User: The target is an HTH hxlR-type domain-containing protein from Actinomycetota: MPPGTLAQRLVELERRYAVSILYASYEGCTRFNEFQQALGEIPPGTLVQRLVELERAGVLRREVRDARPPLVEYVLTGDGLRLRSVVDALAVWARA

The starting antibody Fv, numbered sequentially along each chain: VH: QVQLQESGAEVMKPGASVKISCKATGYSTKFPKLEWVKQRPGHGLEWIGEISLFDGFTYYNEKFKGKATFTADTSSNTAYMQLSSLTSEDSAVYYCARWYSSSIYWGQGTTLTVSS VL: DIELTQSPATLSVTPGDSVSLSCRASQSVDERLHWYQQKSHESPRLLIKYADMLESGIPSRFSGSGSGTDFTLSINSVETEDFGMYFCQQKYSFPRTFGGGTKLEIK

Predicted complex (target, then binder):
């Protein structure tokens, strides 16, 4: 395993749907229902688990806004933004 | 290429209501969010709020609650903003905007003139 | 609401000069600060996203720096096409807010 935080990030990015969730985040999804709509077939419990894992990896951050009803968003961190080029390369490969 | 096309300029009387549309056209037009921005001469840019085109969820800037109402028709990829109880303070250019592939796309703007 | 204060309000320069525009936030917005250019009768144009990421298609003479509360847009060797209004915007918290703008004009 790679050392420290790198090891955790690699494991979380290797999970099914993780890269797809990042792609949806780069496209503007922040709310759970937006991710659900963007990914379509992901089970809701799996989506919850993946979002927690991506937050643990320091790629997303869960933010609760003071609203009525409360607004929960999953937003990109600085580290998450740095992964854009990797996700873009995968998208190019996948379309080939 | 995705484009945002807003409805045409409007001249309205005080107290009336107006509905501005923003239609996404072009390749791959489904997107999660659309934002609305107001620009008055001398007052800069003001974020009005956003609507999710996936499920219709709205978030309004508190300053515009009761003034602006967002709706969307996902089958036509069209978002709407209704402005009610118009006053001269509502005279402005109104933009819709969206993020796509880490960039932002703006509509051409809708000029609203409220004259007494 | 997070206030964004841009300075100076107006900057008069000669083409070829290098300039810096300031945007100061009333509280931290991390890196979620974007810079726009707007010319007369046009929609805003994104220049810099997330404080320091140059938007595709924007000339490399533009750059951004800063985090937290103090942000700078730099234009190295201003060209005649660069005159217009410049706005910062934070997307850290709701409501999203814009700065009051800096007008870049020919001396």
């Amino acid at each position: 395993m790679p050392p420290g935080t790198l090891a955790q990030r690699l494991v979380e990015l290797e999970r099914r749907y993780a890269v797809s969730i990042l792609y949806a985040s780069y496209e503007g999804c922040t709310r759970f229902n937006e991710f659900q709509q963007a990914l379509g077939e992901i089970p809701p419990g799996t989506l919850v688990q993946r979002l927690v894992e991506l937050e643990r990896a320091g790629v997303l951050r869960r933010e609760v806004r003071d609203a009525r009803p409360p607004l929960v968003e999953y937003v990109l961190t600085g580290d998450g933004l740095r992964l854009r080029s990797v996700v873009d390369a995968l998208a190019v490969w996948a379309r080939a | 290429q995705v484009q945002l096309q807003e409805s045409g300029a409007e001249v309205m009387k005080p107290g009336a209501s107006v509905k501005i549309s923003c239609k996404a056209t072009g390749y791959s037009t489904k997107f999660p969010k659309l934002e609305w921005v107001k620009q008055r001469p001398g007052h800069g840019l003001e974020w009005i709020g956003e609507i999710s085109l996936f499920d219709g969820f709205t978030y309004y800037n508190e300053k515009f609650k009761g003034k602006a109402t967002f709706t969307a028709d996902t089958s036509s990829n069209t978002a709407y903003m209704q402005l009610s109880s118009l006053t001269s303070e509502d005279s402005a250019v109104y933009y819709c905007a969206r993020w796509y592939s880490s960039s932002i796309y703006w509509g051409q703007g809708t000029t609203l003139t409220v004259s007494s | 609401d997070i206030e964004l204060t841009q300075s100076p309000a107006t900057l008069s320069v000669t083409p070829g000069d290098s300039v810096s525009l300031s945007c100061r936030a009333s509280q931290s917005v991390d890196e979620r600060l974007h810079w726009y250019q707007q010319k007369s009768h046009e929609s805003p144009r994104l220049l810099i996203k997330y404080a320091d990421m140059l938007e595709s298609g924007i000339p490399s003479r533009f750059s951004g720096s800063g985090s937290g509360t103090d942000f700078t847009l730099s234009i190295n060797s201003v060209e005649t096409e660069d005159f217009g209004m410049y706005f910062c915007q934070q997307k850290y918290s709701f409501p999203r807010t814009f700065g009051g703008g800096t007008k870049l004009e020919i001396k």

Advisor: All structures and outcomes here come from computation, not measurement.

User: What are H:Phe54Gly, H:Phe57Gly, H:Tyr100Glu and L:Tyr92Lys, on the heavy and light chains, likely to do to binding?

Advisor: Likely diminish it greatly. In CDR-H2, H:Phe54 rests on target Glu34, Gln37 and Ala38, and H:Phe57 on target Arg31 and Leu71. Glycines surrender that packing, a plausible cause, though four substitutions share the result.

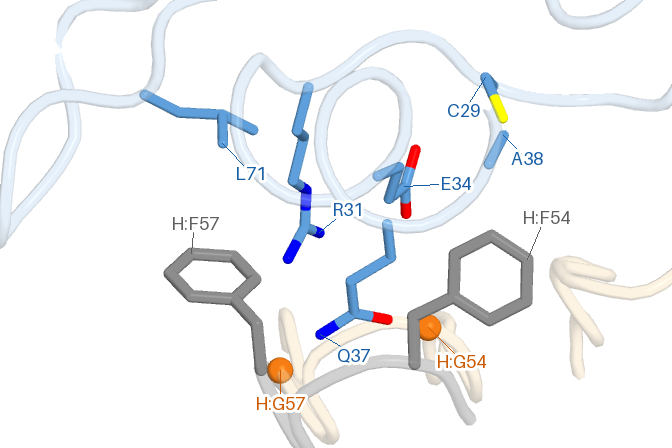
H:Phe54Gly and H:Phe57Gly near target Arg31, Glu34, Gln37 and Leu71, with old side chains gray, new ones orange and target residues blue. Each close-up shows one of several predicted models, with close polar atoms joined by dashes; the text counts only contacts that most of the models share.

User: Do H:Phe54Pro, H:Phe57Leu, H:Tyr59Ser and L:Arg32Lys cost us any binding?

Advisor: Yes, predicted binding falls. The smaller CDR-H2 side chains cover less of target Ala38, Ala67 and Leu71. L:Lys32 hydrogen-bonds to the target's Leu76 backbone but lacks arginine's salt bridge to Glu63.

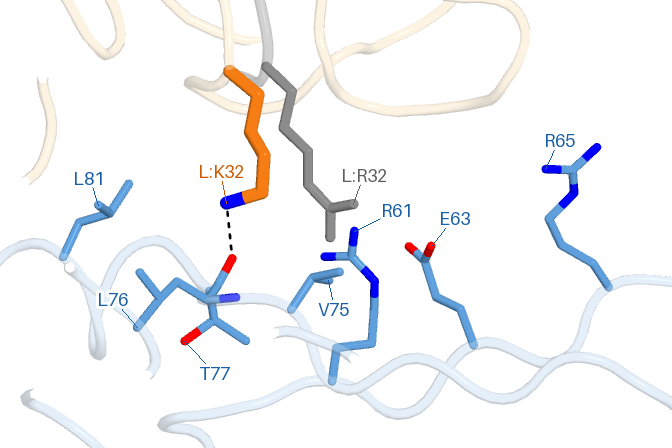
L:Arg32Lys near target Arg61, Glu63 and Leu76.

User: Which way do H:Phe57Tyr, H:Tyr100Gln and L:Met53Ile shift affinity?

Advisor: Likely neither way, so the parent sequence stays. H:Tyr57 preserves the ring's packing. H:Gln100 adds a hydrogen bond to target Glu27 and L:Ile53 reaches target Leu81, without evident benefit.

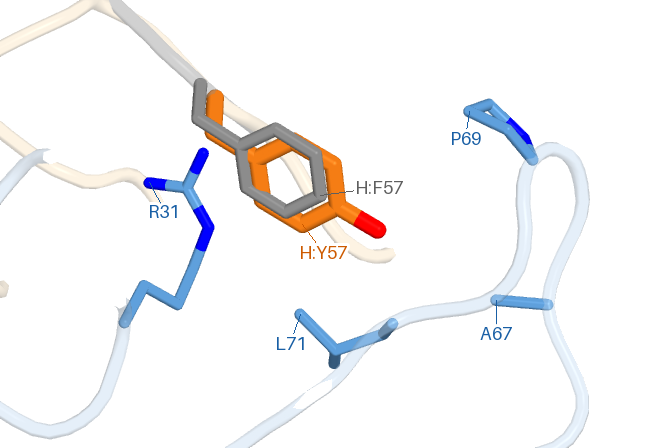
H:Phe57Tyr near target Arg31 and Leu71.

User: What are H:Pro32Ala, H:Ser101Gln and L:Met53Ile likely to do to binding?

Advisor: Likely enhance it, making this candidate the parent sequence. The antibody shifts, with H:Ala32 giving up proline's contacts and neighboring H:Phe31 settling onto target Gly28 and Cys29. In CDR-H3, serine bonded only to target Glu27, whereas the longer H:Gln101 also bonds to Tyr26 and Arg84. L:Ile53 packs against target Leu81 and Arg82. No substitution can be credited alone.

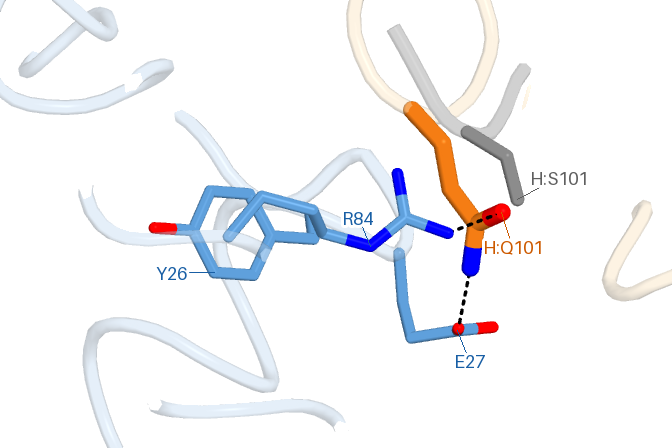
H:Ser101Gln near target Tyr26, Glu27 and Arg84, with the old binder laid onto the new pose.

User: Do H:Lys30Arg, H:Phe54Thr, H:Phe57Leu and L:Ile53Tyr cost us anything?

Advisor: Yes, binding is predicted to weaken. H:Thr54 only grazes target Gln37 and leaves Glu34, while L:Tyr53 keeps target Leu81 but loses Arg82. H:Leu57 still packs, so the other losses seem likelier causes.

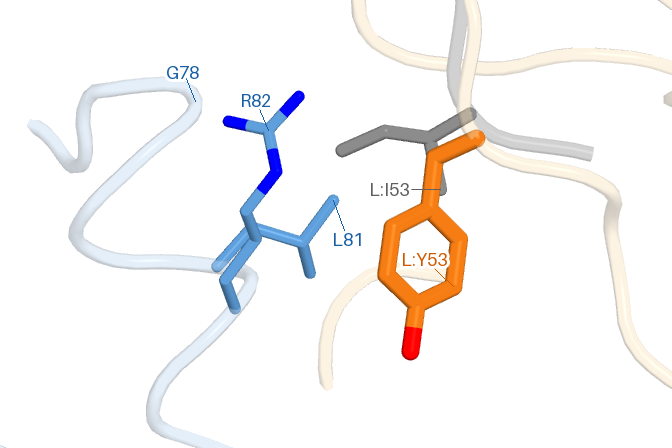
L:Ile53Tyr near target Leu81 and Arg82.

User: Predict how H:Phe31Ser, H:Ser52Gln, H:Ser102His and L:Asp52Tyr shift affinity.

Advisor: Downward; it likely drops steeply. The pose moves, and serine abandons H:Phe31's patch of target Gly28, Cys29, Glu34, Gln37 and Ala38. L:Asp52's salt bridge to target Arg82 also goes. New hydrogen bonds from H:Gln52 to target Glu34 and H:His102 to target Tyr26 apparently cannot compensate.

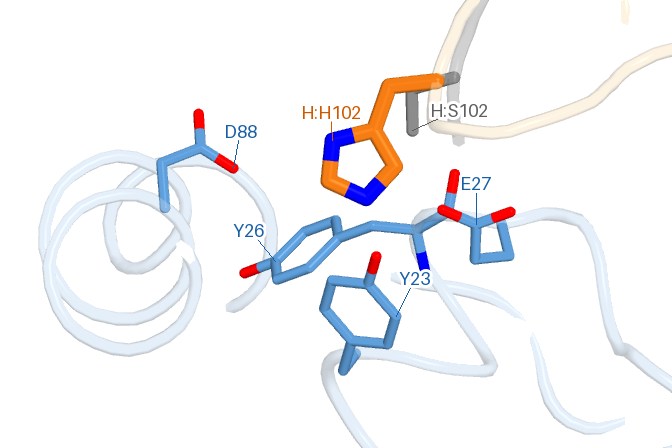
H:Ser102His near target Tyr26 and Glu27, with the old binder laid onto the new pose.

User: What are H:Lys33Thr, L:Glu31Thr and L:Tyr92Glu likely to do?

Advisor: Likely weaken binding severely. H:Lys33 in CDR-H1 bonds to target Gly28 and Thr30 and pairs with Glu34; short, neutral threonine does none of this. L:Thr31 loses a hydrogen bond to the target's Gly78 backbone. These losses probably outweigh L:Glu92's new salt bridge to target Arg61.

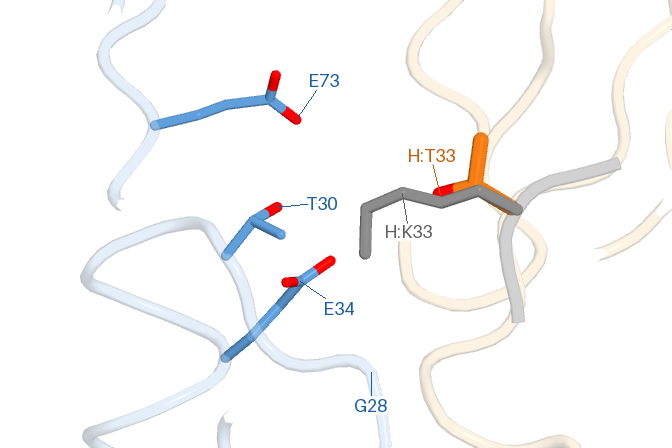
H:Lys33Thr near target Gly28, Thr30 and Glu34.

User: Is there a binding cost to H:Phe57Tyr, H:Tyr100Gln, L:Glu31Asp and L:Arg32Gln?

Advisor: No, predicted binding improves, and all four join the parent sequence. In CDR-L1, L:Gln32 keeps the bond to the target's Leu76 backbone while removing a positive charge beside target Arg61, which may relieve repulsion. L:Asp31 still bonds to target Gly78. H:Tyr57 stays on target Leu71, while H:Gln100 lets go of target Glu27.

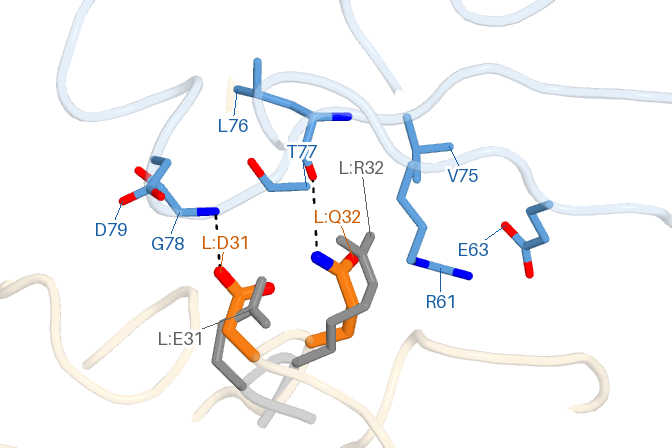
L:Arg32Gln and L:Glu31Asp near target Arg61, Leu76 and Gly78.

User: In which direction does H:Trp99Asn move affinity?

Advisor: Upward; it likely rises, so this becomes the parent sequence. Neither side chain steadily touches the target, so direct contacts don't explain it. Removing bulk may let the loops resettle: H:Ser28 and H:Gln100 now bond to target Glu27, replacing other partners.

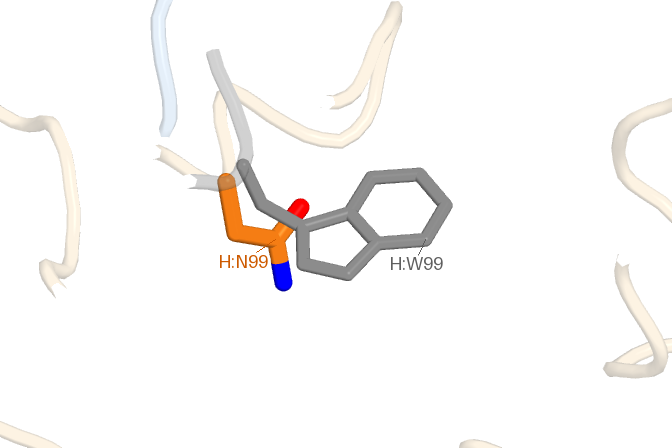
H:Trp99Asn, with no target residue close enough to draw.

User: What are H:Phe31Arg, H:Tyr57Ile and L:Arg96Asp likely to do to binding?

Advisor: Likely nothing. H:Arg31 covers much of phenylalanine's patch and pairs with target Glu27, and L:Asp96 removes a like charge near target Arg65. However, H:Ile57 leaves target Arg31, and L:Asp30 loses its salt bridge to target Arg61. Gains and losses may cancel.

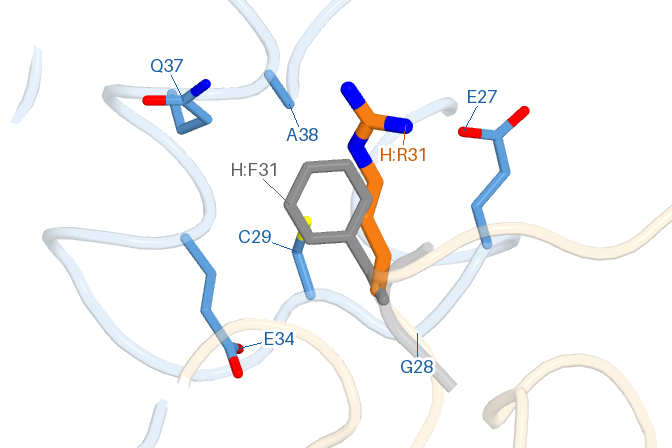
H:Phe31Arg near target Glu27, Cys29 and Ala38.

User: Do H:Asp55Ser, H:Tyr57Phe, L:Asp31Ala and L:Tyr50Ser cost us binding?

Advisor: Yes, modelled binding declines. H:Ser55 forfeits a salt bridge to target Arg31 and a hydrogen bond to Asn33. L:Ala31 cannot make the bond to target Gly78, and L:Ser50 is too small to replace the ring lying across target Leu76, Thr77, Gly78 and Leu81.

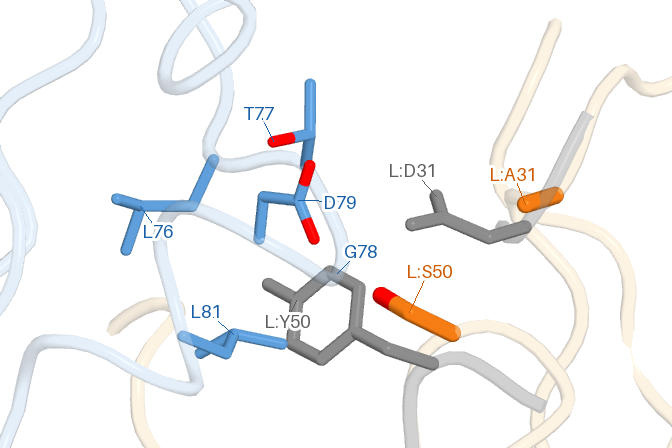
L:Tyr50Ser and L:Asp31Ala near target Leu76, Gly78 and Leu81.

User: Predict which way L:Asp30Phe shifts affinity.

Advisor: Neither; it is likely unchanged. The salt bridge to target Arg61 gives way to a ring packed against that arginine, apparently an even trade.

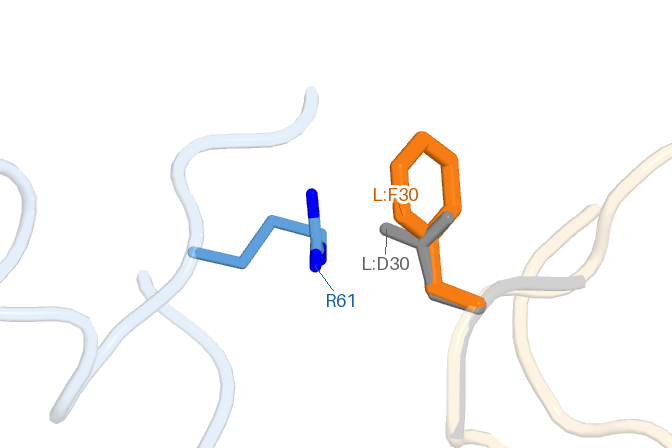
L:Asp30Phe beside target Arg61.

User: What's H:Phe31Tyr likely to do to binding?

Advisor: Likely little. Tyrosine covers the same patch and adds a hydrogen bond to the target's Ala38 backbone, which may only repay the cost of taking its hydroxyl out of water.

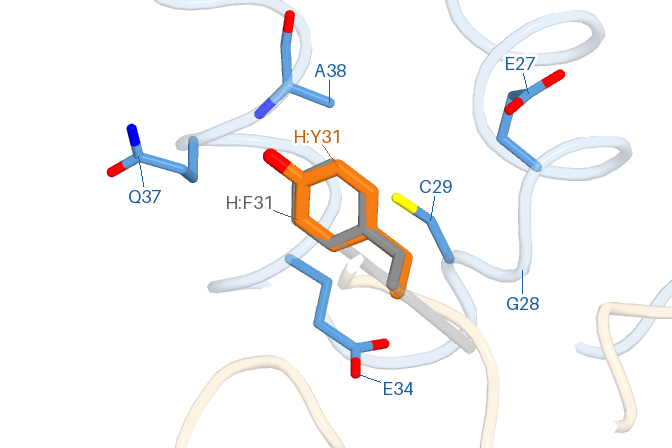
H:Phe31Tyr near target Gly28, Cys29 and Ala38.

User: Do H:Tyr57Phe, L:Asp30Trp and L:Asp31Leu cost us anything?

Advisor: Yes, binding is expected to fall. H:Phe57 packs as tyrosine did, which points toward the light chain, where the two hydrophobic replacements lose hold of target Arg61 and Gly78.

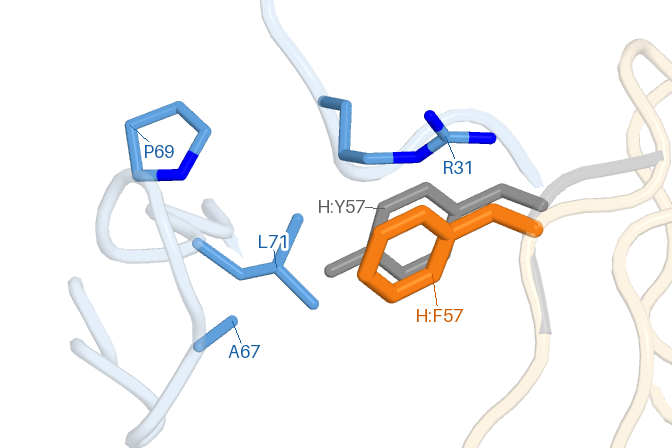
H:Tyr57Phe near target Arg31 and Leu71.

User: Which way do L:Asp31Val, L:Ile53Glu and L:Arg96Pro shift affinity?

Advisor: Downward, and likely far. The bond to target Gly78 disappears again, and charged L:Glu53 loses isoleucine's packing on target Gly78, Leu81 and Arg82. L:Pro96 removes a like charge near target Arg65 but might distort CDR-L3.

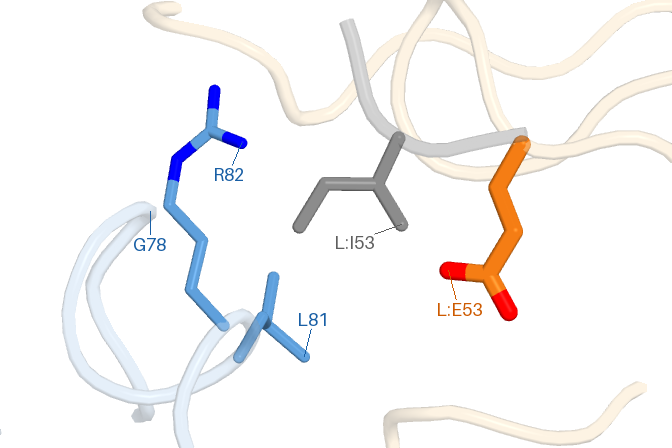
L:Ile53Glu near target Gly78, Leu81 and Arg82.

User: What's H:Tyr59Val likely to do to binding?

Advisor: Likely nothing. Tyrosine bonds to the target's Asp66 backbone and rests on Ala67, while valine merely brushes Arg65 and Leu71. Those tyrosine contacts therefore seem dispensable.

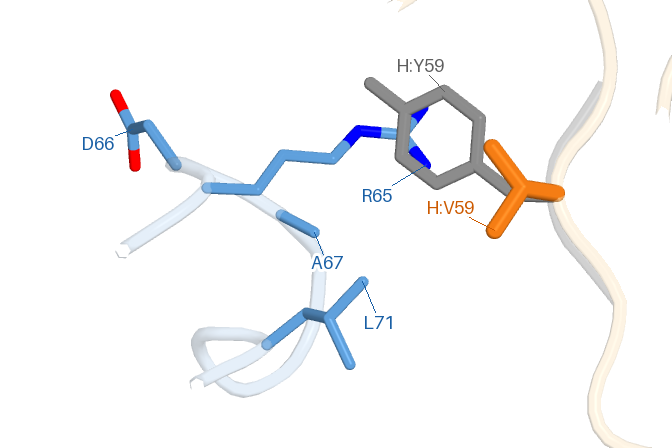
H:Tyr59Val near target Arg65, Asp66, Ala67 and Leu71.

User: Which candidate is best overall, and what does this target want?

Advisor: The one that added H:Trp99Asn, predicted to bind far better than the start. It also carries H:Pro32Ala, H:Phe57Tyr, H:Tyr100Gln, H:Ser101Gln, L:Glu31Asp, L:Arg32Gln and L:Met53Ile.

Its sequence is: VH: QVQLQESGAEVMKPGASVKISCKATGYSTKFAKLEWVKQRPGHGLEWIGEISLFDGYTYYNEKFKGKATFTADTSSNTAYMQLSSLTSEDSAVYYCARNQQSSIYWGQGTTLTVSS VL: DIELTQSPATLSVTPGDSVSLSCRASQSVDDQLHWYQQKSHESPRLLIKYADILESGIPSRFSGSGSGTDFTLSINSVETEDFGMYFCQQKYSFPRTFGGGTKLEIK

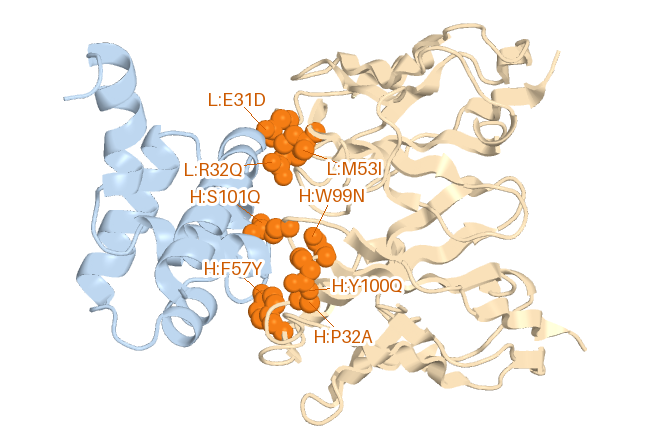
The final complex, with the target pale blue, the binder pale orange and side chains that differ from the start as orange spheres.

On the heavy chain, the predictions favor a large side chain at H:31 over target Gly28, Cys29 and Ala38, and lysine at H:33 for target Glu34. They favor rings at H:54 and H:57, against target Gln37 and Leu71 respectively, and aspartate at H:55 for target Arg31. In CDR-H3, asparagine beats tryptophan at H:99, and H:Gln101 ends up bonding to the backbone of target Ser25, Cys29 and Leu76.

On the light chain, they favor an acidic hydrogen-bond acceptor at L:31 for target Gly78 and neutral glutamine at L:32 near target Arg61. L:Tyr50 and L:Ile53 cover target Leu81, while L:Asp52 pairs with target Arg82.

L:30 tolerates phenylalanine and H:59 valine. Avoid small replacements for the rings at H:31, H:54 and L:50, and avoid losing H:Lys33 or the acid at L:31. Every such candidate has weaker predicted binding, though each carries other substitutions, so these preferences remain inferences.